The starting design is a 113-residue nanobody modelled against the strands and an N-terminal loop of ribosomal protein S17 from Acrasis kona.

The target sequence, possibly one domain of the protein: MTNQRTSLIGRTLNILYKNYRGVVEKRRITIMSTFEGKTEYHPTHQQFIKAHYHERNDTRDFAVDDIIQFEFEEE

The starting binder: QVQLVESGGGLVQPGRSLRLSCAASGYTIEGSYVAWYRQAPGKQRELVASILLGTKIEYADSVKGRFTISRDNGKNTVYLQMNSLKPEDTAVYYCNVDRRNYWGQGTQVTVSS

Backbone model:
């Protein structure tokens, strides 16, 4: 399978992320998919990363515009 | 097989502009992280500009306000518009996708009087 060679799926990022309430925290996420759209807390059409959120062990949607900094983890 | 082909480099005088292109095949740049790096002789390769998922753009401090990264998903191509070129911009410029070990051959940019 070569699908990961054409996308970010499966890559792990360490991000500095600003949530809906303005709280900035570091988070470790592994990308599951990306999509464009709107959410309850993001009313403008924009880009999102659906990812496994390691600290909480669940799946969350992260708005790309709310990522302040990011680093790829070494594979 | 992934191929990245950089073009658009050349010899130019300080203050002039160049536009670099990176045509990708075997790899889709939409939905990815694409970046331009440069390497001057005897120096390590350094990040110049990047786009995460088409919207999160970052620039090296040395090029902010002068360089613009962009993409055309229909042509599967990423660009680097370089304005107000300085001698210190002299380097081989490479594009890269998803920070994987897929590198093109590079395109030489030389800025000299």
């Amino acid at each position: 399978m070569t699908n990961q060679r054409t996308s970010l799926i499966g890559r792990t990022l360490n991000i500095l992320y600003k949530n809906y309430r303005g709280v900035v925290e570091k988070r470790r996420i592994t990308i599951m998919s990306t999509f464009e759209g709107k959410t309850e807390y993001h009313p403008t059409h924009q880009q999102f990363i659906k990812a496994h959120y390691h600290e909480r062990n669940d799946t969350r949607d992260f708005a790309v515009d709310d990522i302040i900094q990011f680093e790829f983890e070494e594979e | 097989q992934v191929q990245l082909v950089e073009s658009g480099g050349g010899l130019v005088q300080p203050g002039r502009s160049l536009r670099l292109s990176c045509a990708a095949s075997g790899y889709t740049i939409e939905g990815s992280y694409v970046a331009w790096y440069r390497q001057a002789p005897g120096k390590q390769r350094e990040l110049v500009a990047s786009i995460l998922l088409g919207t999160k753009i970052e620039y090296a401090d040395s090029v902010k306000g002068r360089f613009t990264i962009s993409r055309d998903n229909g042509k599967n191509t990423v660009y680097l518009q370089m304005n107000s070129l300085k001698p210190e911009d002299t380097a081989v410029y490479y594009c890269n996708v998803d920070r994987r070990n897929y590198w093109g051959q590079g395109t030489q940019v030389t800025v000299s009087s």

Numbering runs sequentially along each chain, without an antibody scheme. All structures and effects on binding here are computed, so treat them as plausible guesses rather than measurements.

In the binder's CDR1, Y27 rests on target R5 and T6, and Y33 on target F70 and F72. In CDR2, L52 and E58 also meet F70, L53 nestles among target L8, T34, Q47 and I49, and K56 lies along target V64, I67 and F70, hydrogen bonding to the I67 backbone. In CDR3, D98 touches target L8 and bonds through its backbone to target R11, R99 leans on F72, and R100 sits near the like-charged R11.

Adding T55K and Y102W to the binder in the first trial should leave binding about the same. The longer lysine settles against target Q47, which threonine only grazed, while neither aromatic ring at 102 keeps hold of the target. The starting design stays.

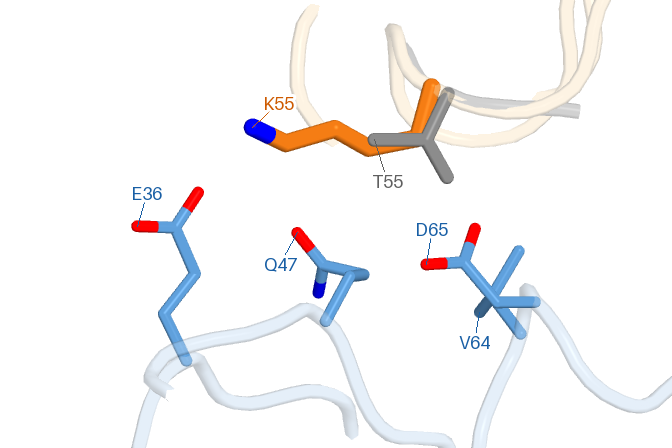
T55K near target Q47, V64 and D65, with the old side chain gray, the new one orange and target residues blue. In every panel, a dashed line is a polar contact in that particular model; the text goes by what most predictions agree on, which may be fewer bonds.

Predicted affinity following Y33W and D98L turns out far lower. The variant cannot be placed reliably, so its contacts are unknown. Tryptophan may crowd target F70 and F72, or leucine may suit the surroundings of target R11 less well than aspartate.

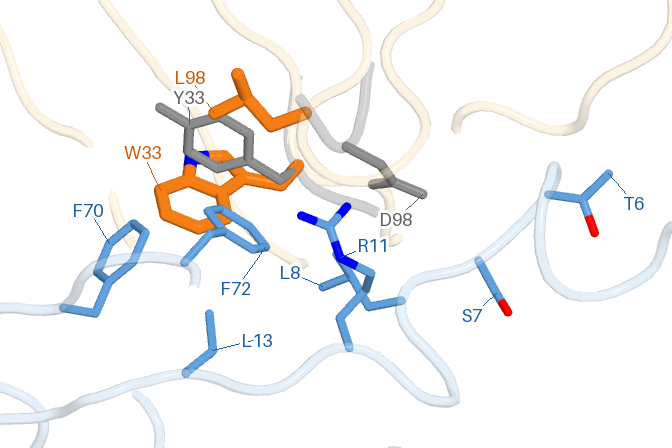
Y33W and D98L laid onto the earlier pose, near target L8, R11, F70 and F72.

If Y27S and R99I are engineered into this binder, the target should find it much the same partner. Serine gives up the contact with target R5 and T6, isoleucine still covers target F72, and binder D98 moves from target L8 to S7. Position 99 apparently needs no positive charge here. Neither edit is kept.

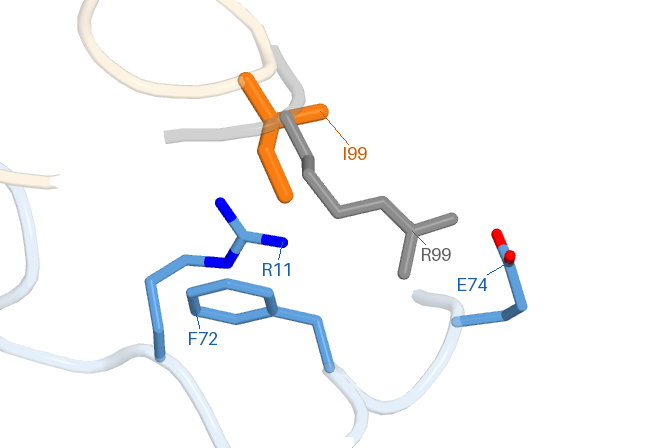
R99I beside target R11, F72 and E74.

Adding Y27Q and K56I should make binding weaker. No dependable pose emerges. Since the previous trial tolerated losing Y27, suspicion falls on isoleucine, whose side chain cannot replace lysine's hydrogen bond to the target's I67 backbone.

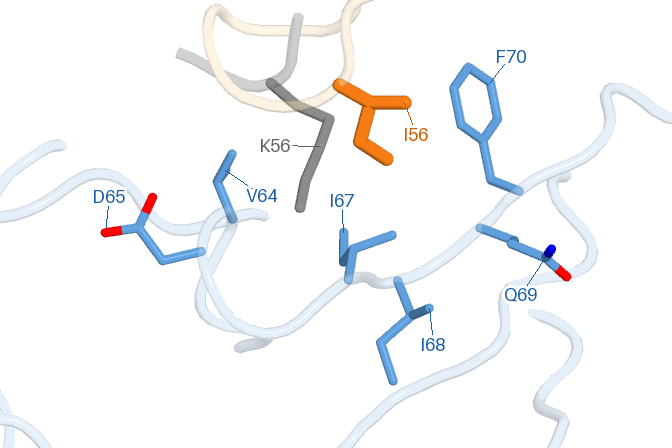
K56I beside target V64, I67 and F70.

Computed affinity following L53M and D98M is lower, and the binder's placement becomes uncertain. Flexible methionine may fill the patch around target L8 and I49 less neatly than branched leucine, though losing aspartate near target R11 could matter as much.

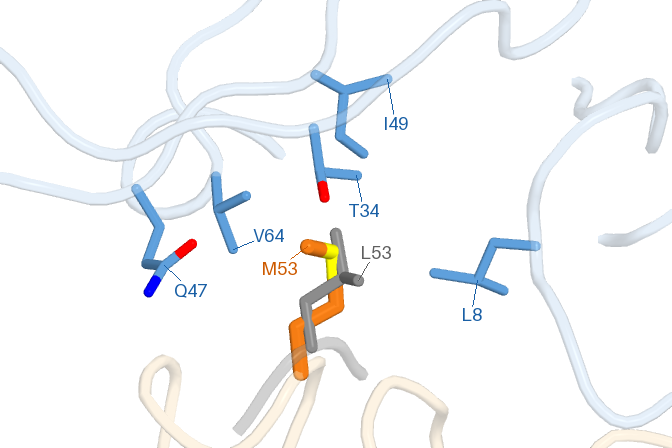
L53M among target L8, T34, Q47 and I49.

With Y33I and L53R built in, the binder is predicted to be a far looser partner. No trustworthy contacts remain to inspect, but the pair removes a ring from target F70 and F72 and brings charge to a largely nonpolar patch. Either could be costly.

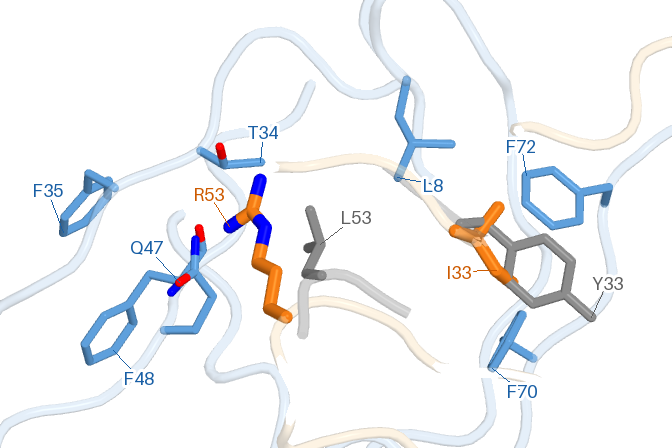
Y33I and L53R laid onto the earlier pose, near target L8, T34, F70 and F72.

Adding G26H and L52I should weaken binding. The pose is unresolved, and binder G26 had no lasting contact to lose. Its flexibility may matter to CDR1, or isoleucine's branching near the backbone may spoil the fit against target F70.

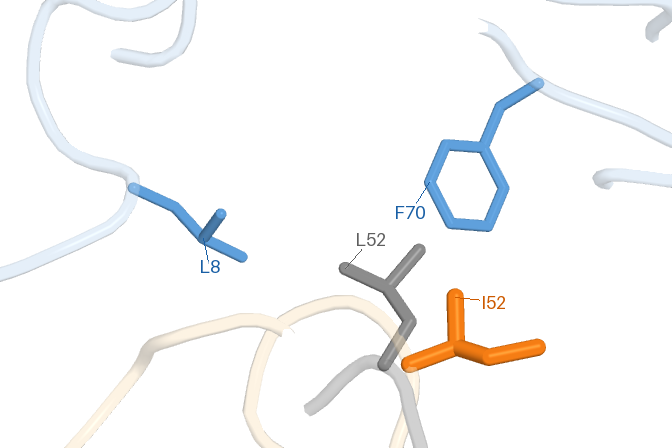
L52I beside target L8 and F70.

Modelled affinity following L52K and Y102I turns out far lower, with no reliable placement. Binder Y102 made no stable contact, so the likelier cause is charged lysine where leucine met target F70.

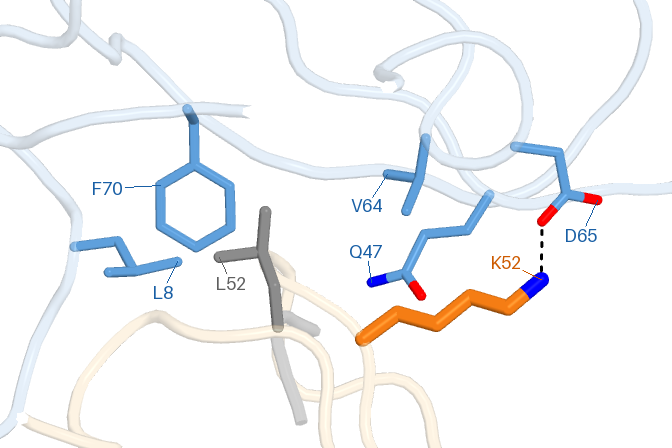
L52K near target L8, V64 and F70.

If Y33Q and R100D are introduced, the target should find the binder a looser partner. Aspartate ought to relieve repulsion from target R11, yet no convincing pose forms. Every pair replacing binder Y33 has fared badly, suggesting that tyrosine suits target F70 and F72.

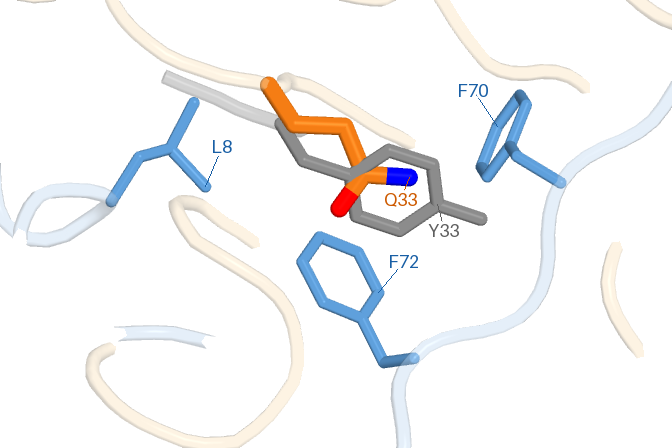
Y33Q beside target L8, F70 and F72.

Adding K56R and E58T should make binding tighter. Arginine's broad guanidinium group bonds to the target backbone at I68 as well as I67, while threonine largely withdraws from target F70. Binder T55 and the L53 backbone gain hydrogen bonds to target Q47, although L53 stops packing there. Both edits are kept, giving the best design so far.

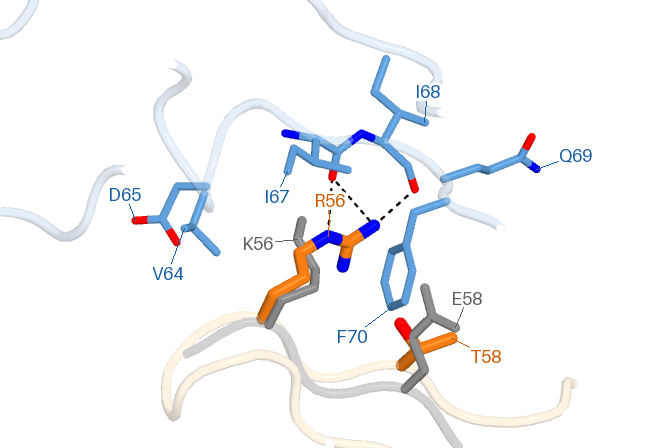
K56R and E58T beside target V64, I67, I68 and F70.

Against that design, predicted affinity following G31S and L52F is lower. Serine bonds to target Q4 and T34 but lacks glycine's backbone bond to target S7. Phenylalanine reaches beyond target F70 to L8, I49 and V64, while the bonds to target Q47 disappear. The bigger ring may displace CDR2, so wider contact need not mean better fit.

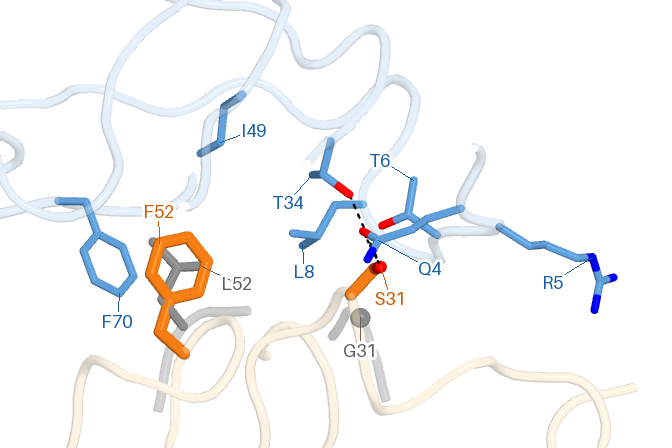
G31S and L52F near target Q4, T6, T34, I49 and F70.

With R56K and D98N engineered in, the binder should be an essentially unchanged partner. Lysine loses the bond to target I68, and asparagine keeps the backbone bond to target R11. New hydrogen bonds from binder R99 and R100 to target R11 and S7, respectively, may compensate. The edits are set aside.

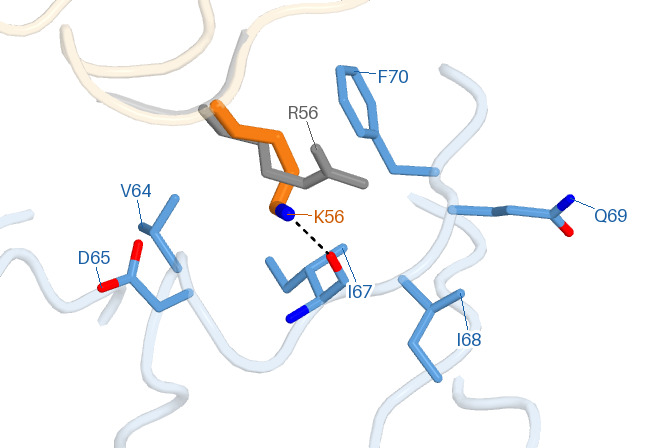
R56K beside target V64, I67, I68 and F70.

Adding Y27F and S32N should tighten binding. In the best design so far, Y27 hydrogen bonds to target S7; phenylalanine, lacking the hydroxyl, rests on target T6 instead, while N32 only brushes that loop. The pose shifts, bringing binder V2 against target R5 and T6 and binder V97 against T6. This packing may outweigh the backbone bonds lost by binder G31 and L53. Both edits carry forward.

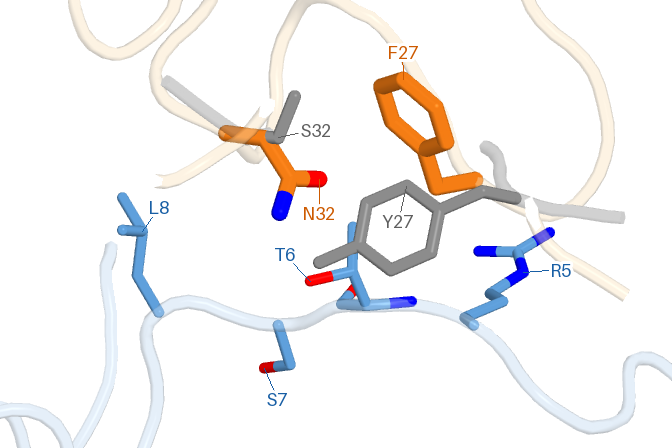
Y27F and S32N along target R5, T6, S7 and L8.

Computed affinity following G31N and T58D turns out higher. Position 31 skims target L8 before and after, and D58 only just reaches target F70, so direct contacts explain little. Elsewhere, binder R56 gains a bond to the target's V64 backbone and binder R100 loses one to target S7. This becomes the best design so far.

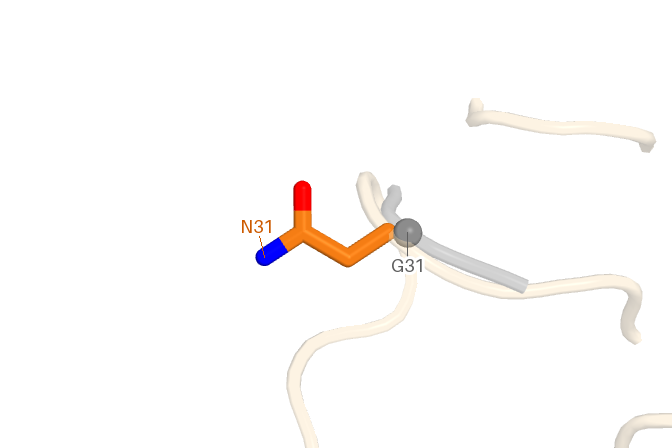
G31N, with no target residue close enough to be drawn.

If F27Y and V34L are engineered into this binder, it should become a looser partner. Tyrosine again bonds to target S7 instead of resting on T6, and binder V2 loses target R5 and T6. Position 34 stays out of contact. This mirrors the earlier shift and points to the hydroxyl, though L34 could act indirectly.

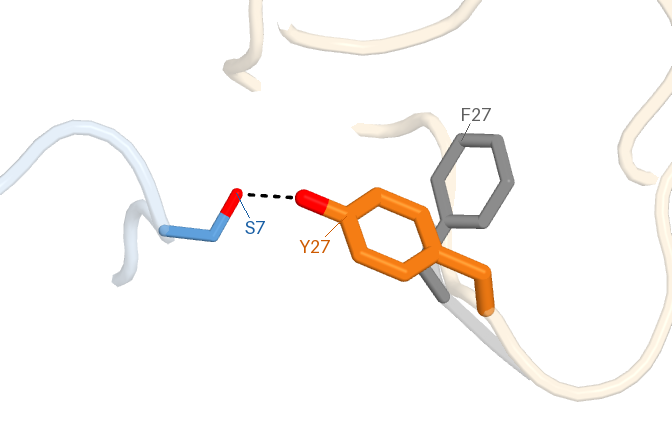
F27Y near target S7, with the old binder laid onto the new pose.

Adding T55A and R100Y should make binding far weaker. Alanine settles against target Q47, but tyrosine loses arginine's contact with target T6 and scarcely reaches R11. Binder R56 and D98 also lose bonds to the target backbone. Any relief of charge repulsion seems too small to offset these losses.

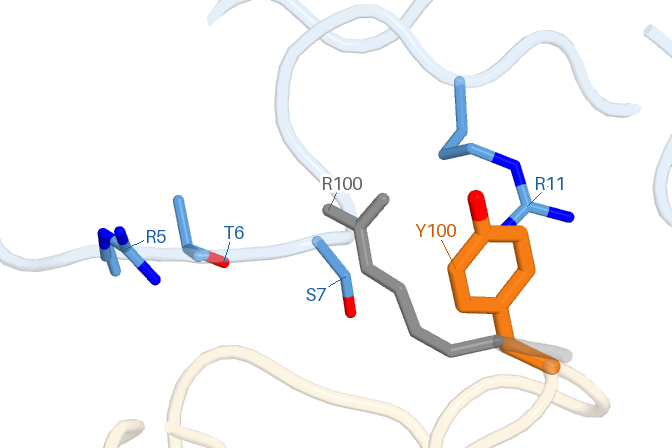
R100Y near target R5, T6, S7 and R11.

Predicted affinity following N32S and R99D is lower. In the best design so far, N32 bonds to the target's T6 backbone and R99 forms a salt bridge with target E74. The shorter serine loses that bond, while aspartate still touches target F72 but cannot pair with E74. Either loss could be responsible.

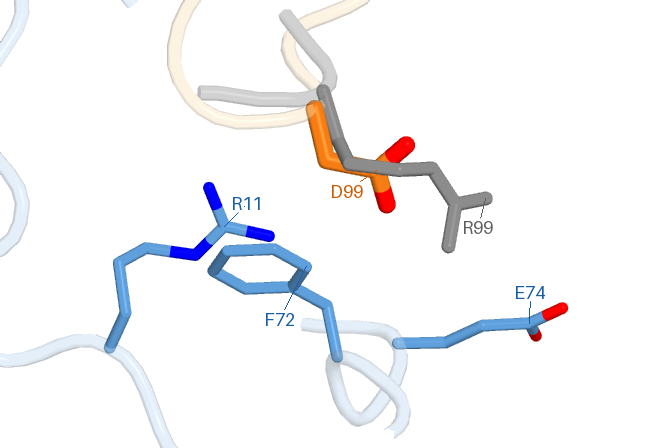
R99D beside target R11, F72 and E74.

With R56K and V97S in place, the target is expected to find the binder a far looser partner. Lysine keeps the backbone bond at target I67 but not those at V64 and I68. Serine trades packing on target T6 for hydrogen bonds to R5 and R11, and binder D98 loses its bonds to target T6 and S7. R56K was tolerated in an earlier pair, so V97S or the shifted pose may make the difference.

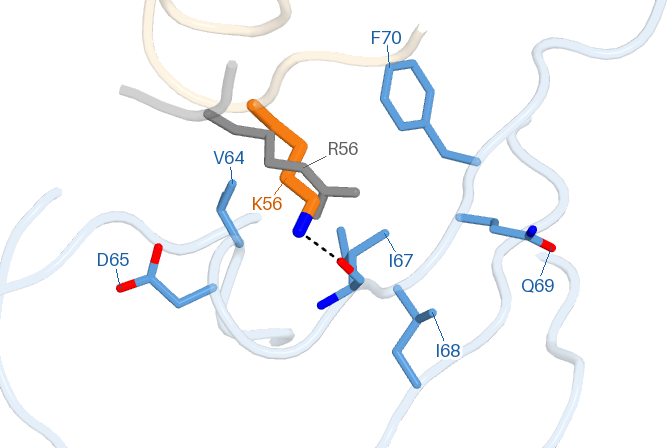
R56K beside target V64, I67, I68 and F70.

Adding N32S and D98N should make binding weaker. Serine again loses the bond to target T6. Asparagine bonds to the T6 backbone but no longer to that of S7, and binder F27 slips off T6. Both pairs containing N32S fare worse, which suggests, without proving, that N32 steadies this region.

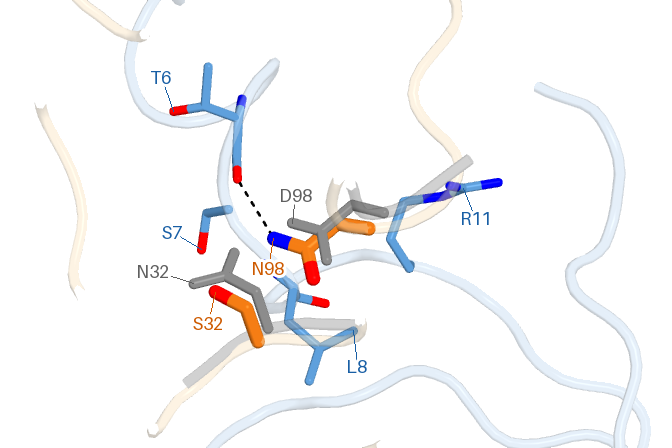
N32S and D98N near target T6, S7, L8 and R11.

The best design overall carries Y27F, G31N, S32N, K56R and E58D, the last by way of threonine. It has a confidently modelled interface and is predicted to bind far better than the start.

Its sequence: QVQLVESGGGLVQPGRSLRLSCAASGFTIENNYVAWYRQAPGKQRELVASILLGTRIDYADSVKGRFTISRDNGKNTVYLQMNSLKPEDTAVYYCNVDRRNYWGQGTQVTVSS

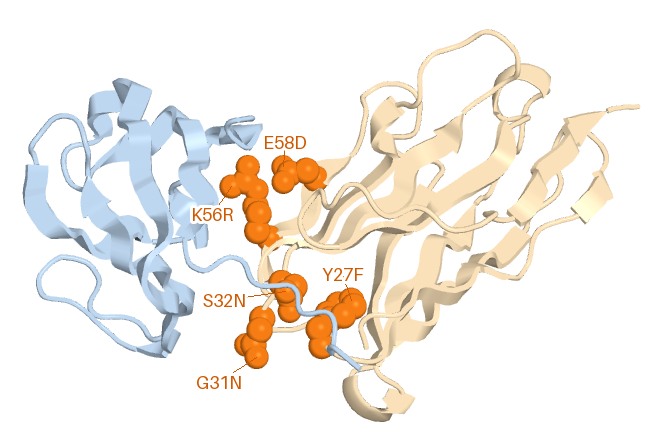
The final complex, with the target pale blue, the binder pale orange and side chains that differ from the start as orange spheres.

Because edits came in pairs, the preferences at individual positions are inferences. On the target's nonpolar face, the predictions favor binder Y33 and L52 against target F70, and binder L53 between target L8 and I49. They favor a long hydrogen bond donor, binder R56, along the target backbone at V64, I67 and I68. Around target T6, they favor nonpolar packing from binder V2, F27 and V97, with hydrogen bonds from binder N32 and D98. Arginine suits binder position 99, beside target F72 and E74, and position 100, despite the nearby target R11. Binder N31 and D58 are favored together, for reasons the contacts leave unclear.

The predictions argue against positive charge or altered shape at binder positions 52 and 53, replacing Y33, restoring the hydroxyl at 27, shortening N32, making 97 polar and putting an acid at 99.